The target is a DUF4806 domain-containing protein from Aphidinae.

Target sequence: MVNDIQNRTSTQVDDSWAHEVDYFVSSWPISDQDGLNDMENKIKSDFNFRKQVVSELARIGGKSLPNMIYKILKKVFDDSILLEFTYYGLRNKDNFSLLAINKVIIEAVLKSKFKNHSNDEIITAISKWLTGAKGRISKK

Starting minibinder sequence: LPKLTEKELKKKAKKYYIIAKFDYKDNGLDDENLKEAVKELAEITGLTKKQEKILLEVFLEKRKAEQ

Predicted starting complex, target first:
Amino acid sequence: MVNDIQNRTSTQVDDSWAHEVDYFVSSWPISDQDGLNDMENKIKSDFNFRKQVVSELARIGGKSLPNMIYKILKKVFDDSILLEFTYYGLRNKDNFSLLAINKVIIEAVLKSKFKNHSNDEIITAISKWLTGAKGRISKK
Amino acid sequence: LPKLTEKELKKKAKKYYIIAKFDYKDNGLDDENLKEAVKELAEITGLTKKQEKILLEVFLEKRKAEQ
Repeated sequence: MVNDIQNRTSTQVDDSWAHEVDYFVSSWPISDQDGLNDMENKIKSDFNFRKQVVSELARIGGKSLPNMIYKILKKVFDDSILLEFTYYGLRNKDNFSLLAINKVIIEAVLKSKFKNHSNDEIITAISKWLTGAKGRISKK
Repeated sequence: LPKLTEKELKKKAKKYYIIAKFDYKDNGLDDENLKEAVKELAEITGLTKKQEKILLEVFLEKRKAEQ
């Protein structure tokens, strides 16, 4: 992979931008803390990358608001990493609501055909998916 | 969210209750866990002590209604 990165706002997209988005998407689902930290750091430091991820996730769509959210979460996260989280960090778990990717997911849903739904409806679906991770793992 | 009316807070509290039930699915929302969830949510969302009391009252009402 070519590692040259130009950290400028530019209208001209080069191959390094395409490779960075492809790299993260191809490494999904995220299954460990290192992968999560890499994604979080990239989203926080690179607004154009962040916007590309928002667009990628918005295109996933779904038959209903919960369905779209579950498809997004299944694509981005392996259930093993989700065991570490509750949405607000209840039960002394890691706080999913503080993740940059959480905000990206909410933006993606609100830029989809579900844009008339509330943040609370989105948060409820995310929380339900997180708490379901243990059950999904044991069904395998 | 210091500017919430009591009505708006009670509406949010009902939604927070649903999330707390998911988070505590395996442990249950007994008195200890319910009070801890309310305390944690109040800290995370920046509620005043008065607002925290309202959140607790809503949680207790919701749990009782589900018996």

All structures and binding effects described here are predicted by computation, not measured.

The first mutant carries K15A, in helix 1 of the binder. Its predicted status: affinity greatly improved over the starting design. K15 lies against target D120 and forms a salt bridge with it. Alanine gives up the bridge but still touches D120, and binder I18 now reaches target T124. A plausible reading is that the long lysine crowds this spot, while a methyl group lets the helix settle against the target. K15A is carried forward, and this mutant becomes the parent, the best design so far, on which the next mutation is made.

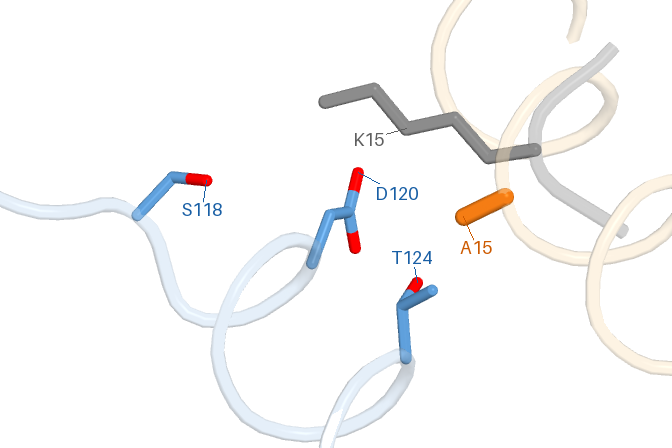
Close-up of K15A, with the old side chain in gray, the new one in orange, and target S118, D120 and T124 in blue. These views use one predicted model apiece and draw its polar contacts as dashes; only those that persist from model to model count as bonds in the text.

With Y16F, in helix 1, affinity for the target is expected to stay about where it is. Both rings rest against target Y88, which suggests that the hydroxyl of binder Y16 adds little. Elsewhere, binder F22 picks up target T124, and binder K25 forms a hydrogen bond to the backbone of target T131, without a clear net benefit. The parent is kept.

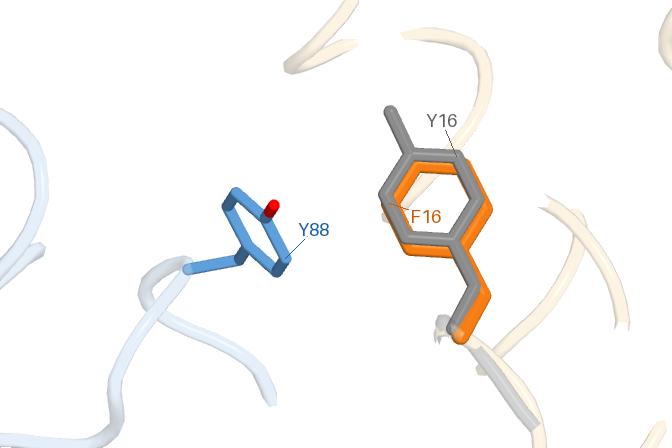
Close-up of Y16F with target Y88.

The predicted effect of K25F on binding is strongly negative. This helix 1 position touches target T131 as either lysine or phenylalanine, and the mutant even adds a backbone hydrogen bond between binder F22 and T131. The contacts therefore do not explain the loss. One possibility is that a flexible, charged side chain suits this spot better than a rigid, nonpolar ring. K25 stays.

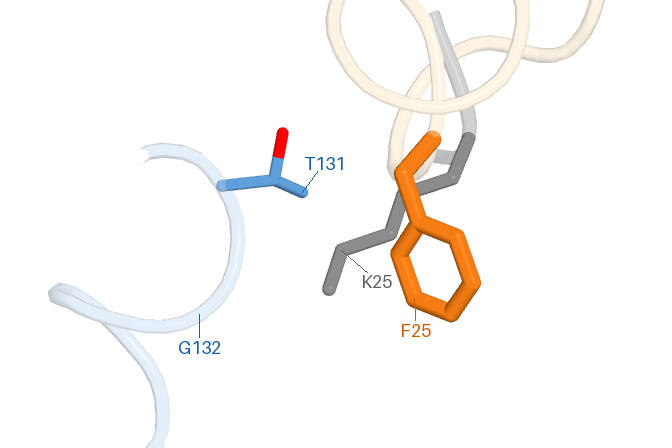
Close-up of K25F with target T131 and G132.

The computed consequence of L41M, in helix 2, is roughly preserved binding. Leucine sits against target Y88 and L90, both in a loop, and methionine reaches the same residues. The two side chains are hydrophobic and similar in volume, so this patch appears to tolerate a change of shape when the chemistry is conserved. The parent keeps L41.

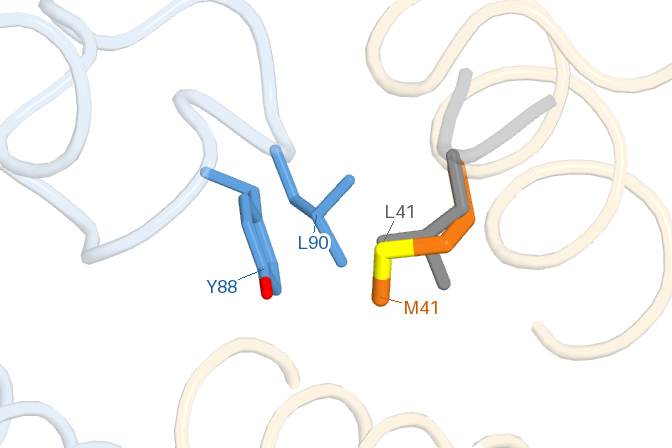
Close-up of L41M with target Y88 and L90.

The K12A mutant looks, in the prediction, like a far worse binder than the parent. K12, in helix 1, lies along target D120 and pairs with its carboxylate, whereas alanine makes no lasting contact with the target. Compare this with the same substitution at binder position 15, where alanine still reaches D120. With K15 already gone, K12A also removes the remaining salt bridge to that aspartate, which probably accounts for the cost. The mutation is dropped.

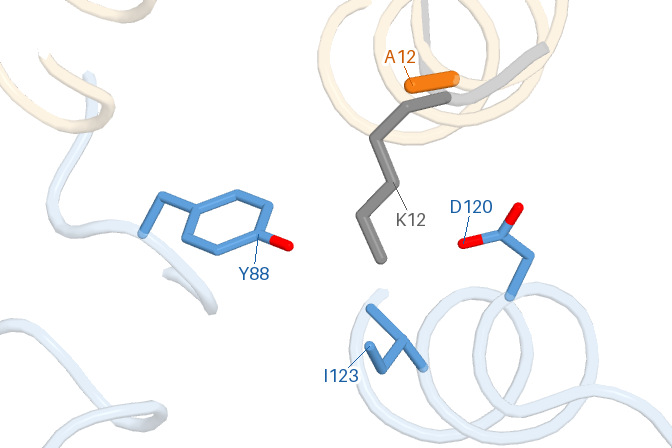
Close-up of K12A with target Y88, D120 and I123.

The effect of D23K on modelled binding, judged against the parent, is a large reduction. From helix 1, D23 touches target T86 and L90, makes a backbone hydrogen bond with target R91, and hydrogen bonds to target T131. The lysine mutant cannot be placed reliably on the target, so its contacts are unknown. A longer side chain of opposite charge presumably disrupts this polar network and may be repelled by R91. D23 stays.

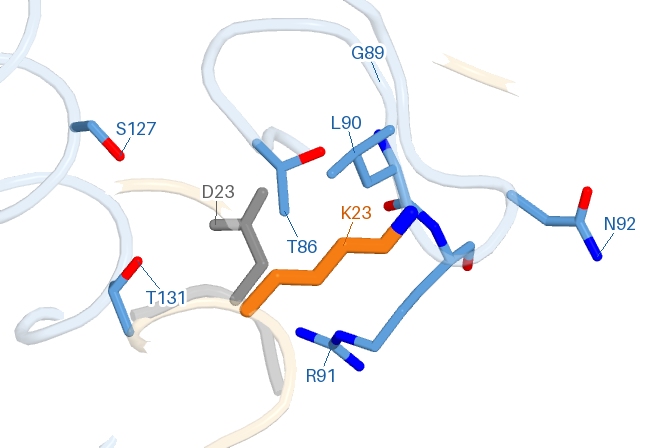
Close-up of D23K, with the mutant laid onto the parent's pose, among target residues including T86, L90, R91 and T131.

Predicted status of D26G: affinity about the same as the parent's. D26, in helix 1, forms a salt bridge with target K134, and glycine has no stable contact to offer in its place. The bridge thus seems dispensable. Charge pairs on a protein surface often contribute little, because water solvates the separated partners well. The parent is unchanged.

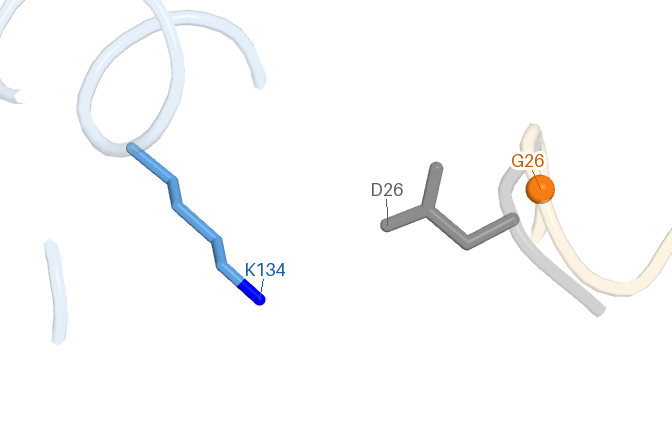
Close-up of D26G with target K134.

In the event of F22W, predicted affinity holds roughly steady. F22 projects from helix 1 onto S127, K128 and T131 of a target helix. Tryptophan keeps K128 and T131 but loses S127, and binder Y24 slips away from target L90. The surface apparently accepts either aromatic side chain, with no reward for the larger one. F22 is retained.

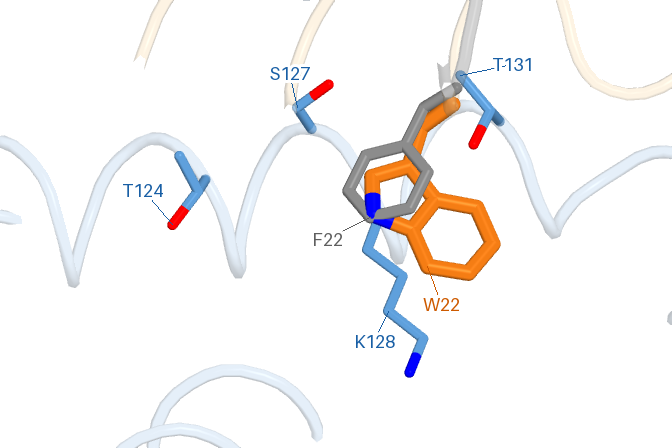
Close-up of F22W with target T124, S127, K128 and T131.

The computed effect of E40P on binding is negative. Glutamate and proline both touch target L90 from helix 2, but contacts disappear on helix 1: binder I18 leaves target T124, and binder D26 loses its bridge to target K134. Proline lacks the amide hydrogen needed for a helical hydrogen bond, so it may distort helix 2 and shift how the whole binder sits. The parent keeps E40.

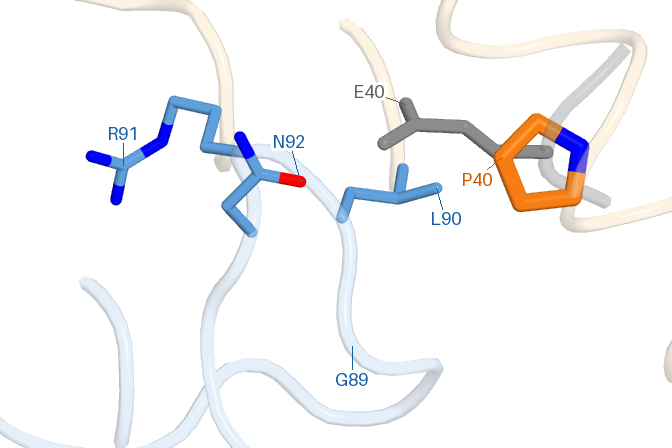
Close-up of E40P with target G89, L90, R91 and N92.

The predicted consequence of L41R is greatly weakened binding. Where leucine nestles against target Y88 and L90, arginine yields no trustworthy arrangement of the complex, so there are no new contacts to inspect. Since methionine is tolerated here, the likely problem is placing a long, charged side chain against a hydrophobic patch. The mutation is set aside.

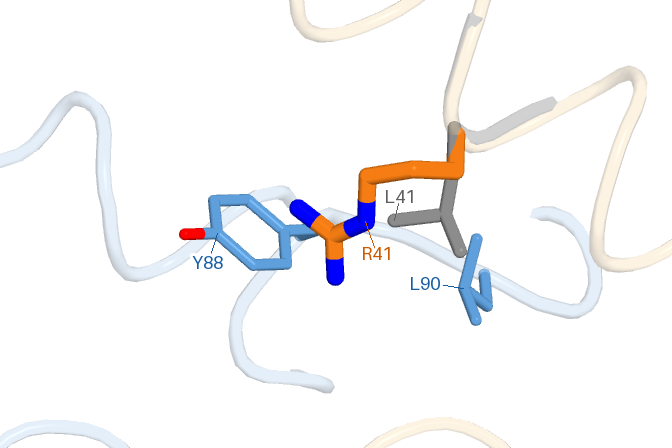
Close-up of L41R, with the mutant laid onto the parent's pose, beside target Y88 and L90.

The L41D mutant is modelled as a far worse binder than the parent. Again no dependable placement on the target emerges. Aspartate is costly to strip of water and offers little nonpolar surface to target Y88 and L90. Because both charges fare badly while leucine and methionine are comparable, we can infer that binder position 41 needs hydrophobic character. L41 stays.

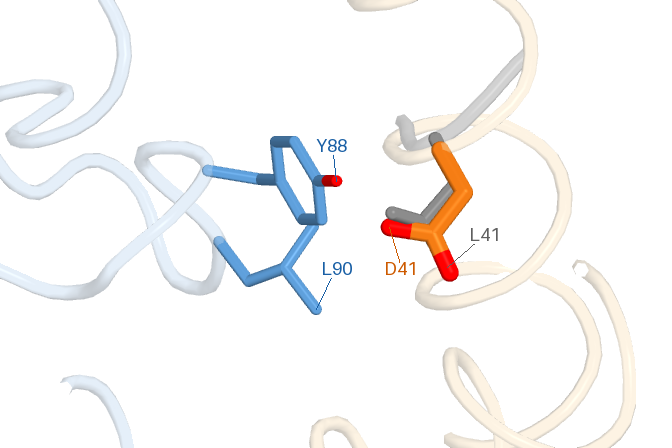
Close-up of L41D, with the mutant laid onto the parent's pose, beside target Y88 and L90.

Judged against the parent, the effect of D26L on predicted binding is a large reduction. The salt bridge to target K134 is gone, and leucine finds no consistent partner on the target. Yet glycine loses the same bridge at no evident cost, so the contacts do not account for this result. The penalty may come from leucine itself, a bulky nonpolar group with no target surface to cover. The parent stands.

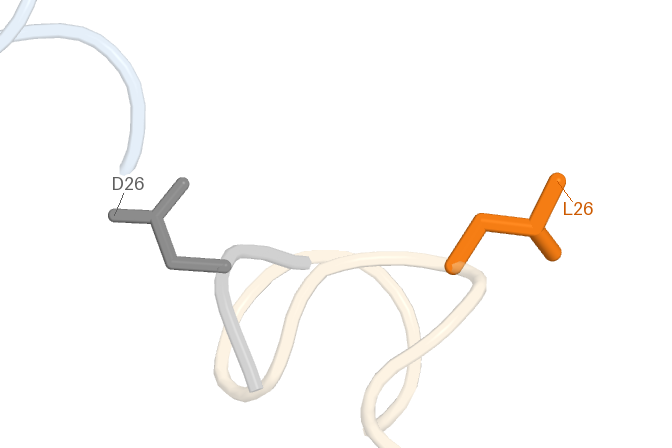
Close-up of D26L, with the parent laid onto the mutant's pose and no target residue near enough to be drawn.

Status of I44K in the prediction: affinity improved over the parent. I44, in helix 2, leans on target Y88. Lysine instead forms a hydrogen bond to the backbone of target G89, while neighboring binder T45 takes up contact with Y88. Loops often leave backbone carbonyls available to a long donor such as lysine, and the binder seems to gain this polar contact without leaving Y88 uncovered. The new parent carries K15A and I44K.

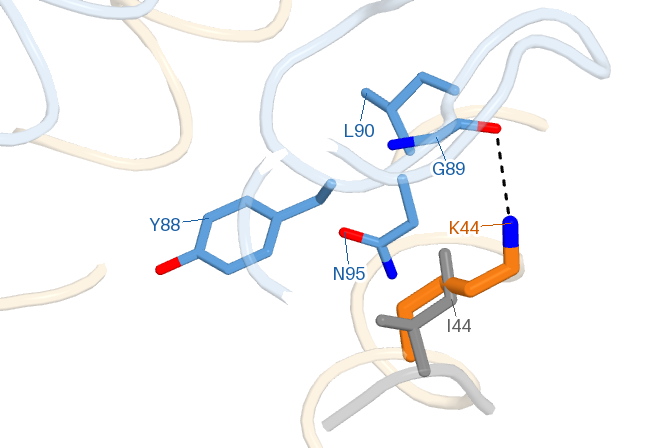
Close-up of I44K with target Y88, G89, L90 and N95.

When Y16F is made on this parent, affinity is expected to stay put, more or less. Phenylalanine meets target Y88 as tyrosine does, and binder I19 loses touch with target I123 at no clear cost. The agreement between the two backgrounds supports the idea that the hydroxyl is optional. The parent keeps Y16.

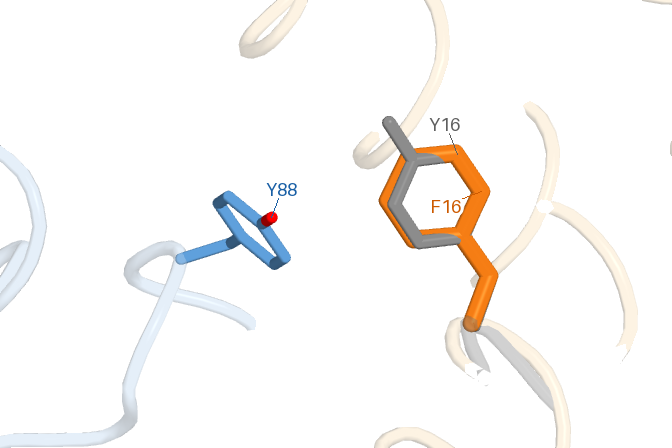
Close-up of Y16F in the I44K background, with target Y88.

The predicted effect of N27D on binding is positive. N27, in helix 1, only grazes target R91. Aspartate has nearly the same shape but a negative charge, and it forms a salt bridge with that arginine, the likeliest source of the gain. Other contacts shift too: binder I19 gains target T124 and binder F22 gains target S127, while binder D23 and Y24 leave target L90, and binder D26 releases target K134. N27D joins the parent.

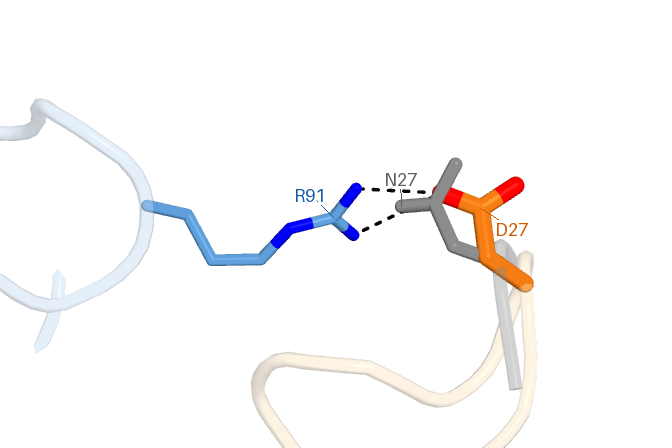
Close-up of N27D with target R91.

The computed consequence of E40P on this parent is greatly weakened binding. Here E40 both touches target L90 and hydrogen bonds to the backbone of target R91, and proline keeps only the L90 contact. Binder D23 and Y24 regain L90, but binder L41 loses it, binder F22 leaves target S127, and the bridge from binder D27 to R91 breaks. Helix distortion is again a reasonable inference, perhaps costlier now that more of the interface depends on R91. The mutation is not kept.

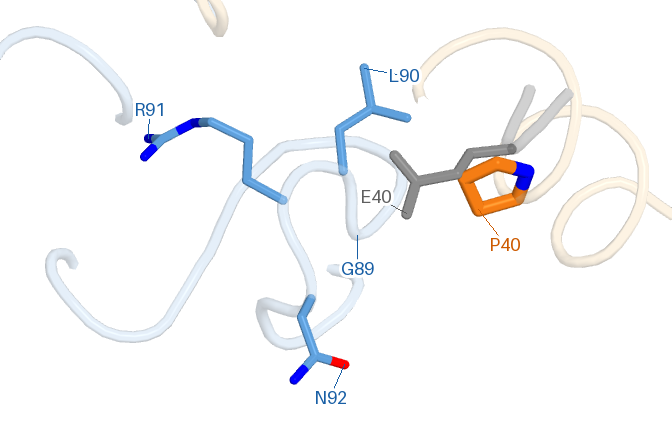
Close-up of E40P in the background with I44K and N27D, beside target G89, L90, R91 and N92.

The best design of the series combines K15A, N27D and I44K. It is predicted to bind far better than the starting design, and its interface is modelled with confidence.

Final sequence: LPKLTEKELKKKAKAYYIIAKFDYKDDGLDDENLKEAVKELAEKTGLTKKQEKILLEVFLEKRKAEQ

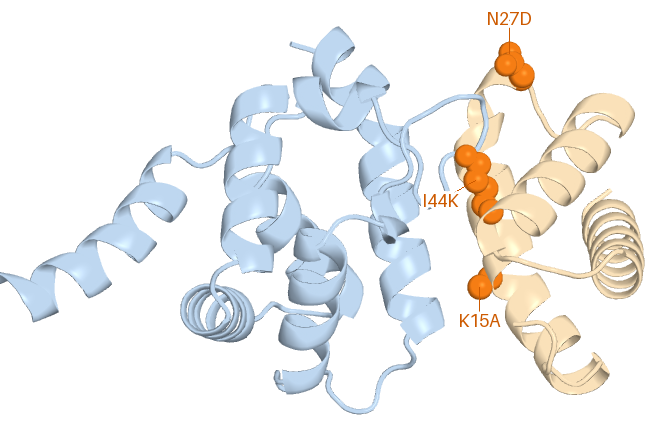
The whole final complex, with the target in pale blue, the binder in pale orange, and the side chains changed by K15A, N27D and I44K as orange spheres.

What, then, does this target want? The predictions favor a binder that engages both the target's helical surface from D120 to T131 and its loop from T86 to R91. Opposite target D120, they favor a lysine at binder position 12 and a small side chain, alanine, at 15. Further along, binder I18 and I19 supply nonpolar contact, although neither is varied here, and position 22 accepts phenylalanine or tryptophan. At binder position 25, lysine, which bonds to the backbone of target T131 in the final model, is much preferred to phenylalanine.

At the loop, the predictions favor hydrophobic partners for target Y88 and L90: leucine or methionine at binder position 41, with either tyrosine or phenylalanine serving at 16. Around target R91 they favor acidic side chains, namely binder D23, D27 and E40. Lysine is preferred to isoleucine at binder position 44, although its hydrogen bond to target G89 is absent from the final model, where binder T45 still rests on Y88.

The predictions argue against a charge of either sign at binder position 41, lysine at 23, proline at 40, and trimming K12 to alanine. They also disfavor the bulky nonpolar residues tried at 25 and 26, even though the salt bridge from position 26 can be spared.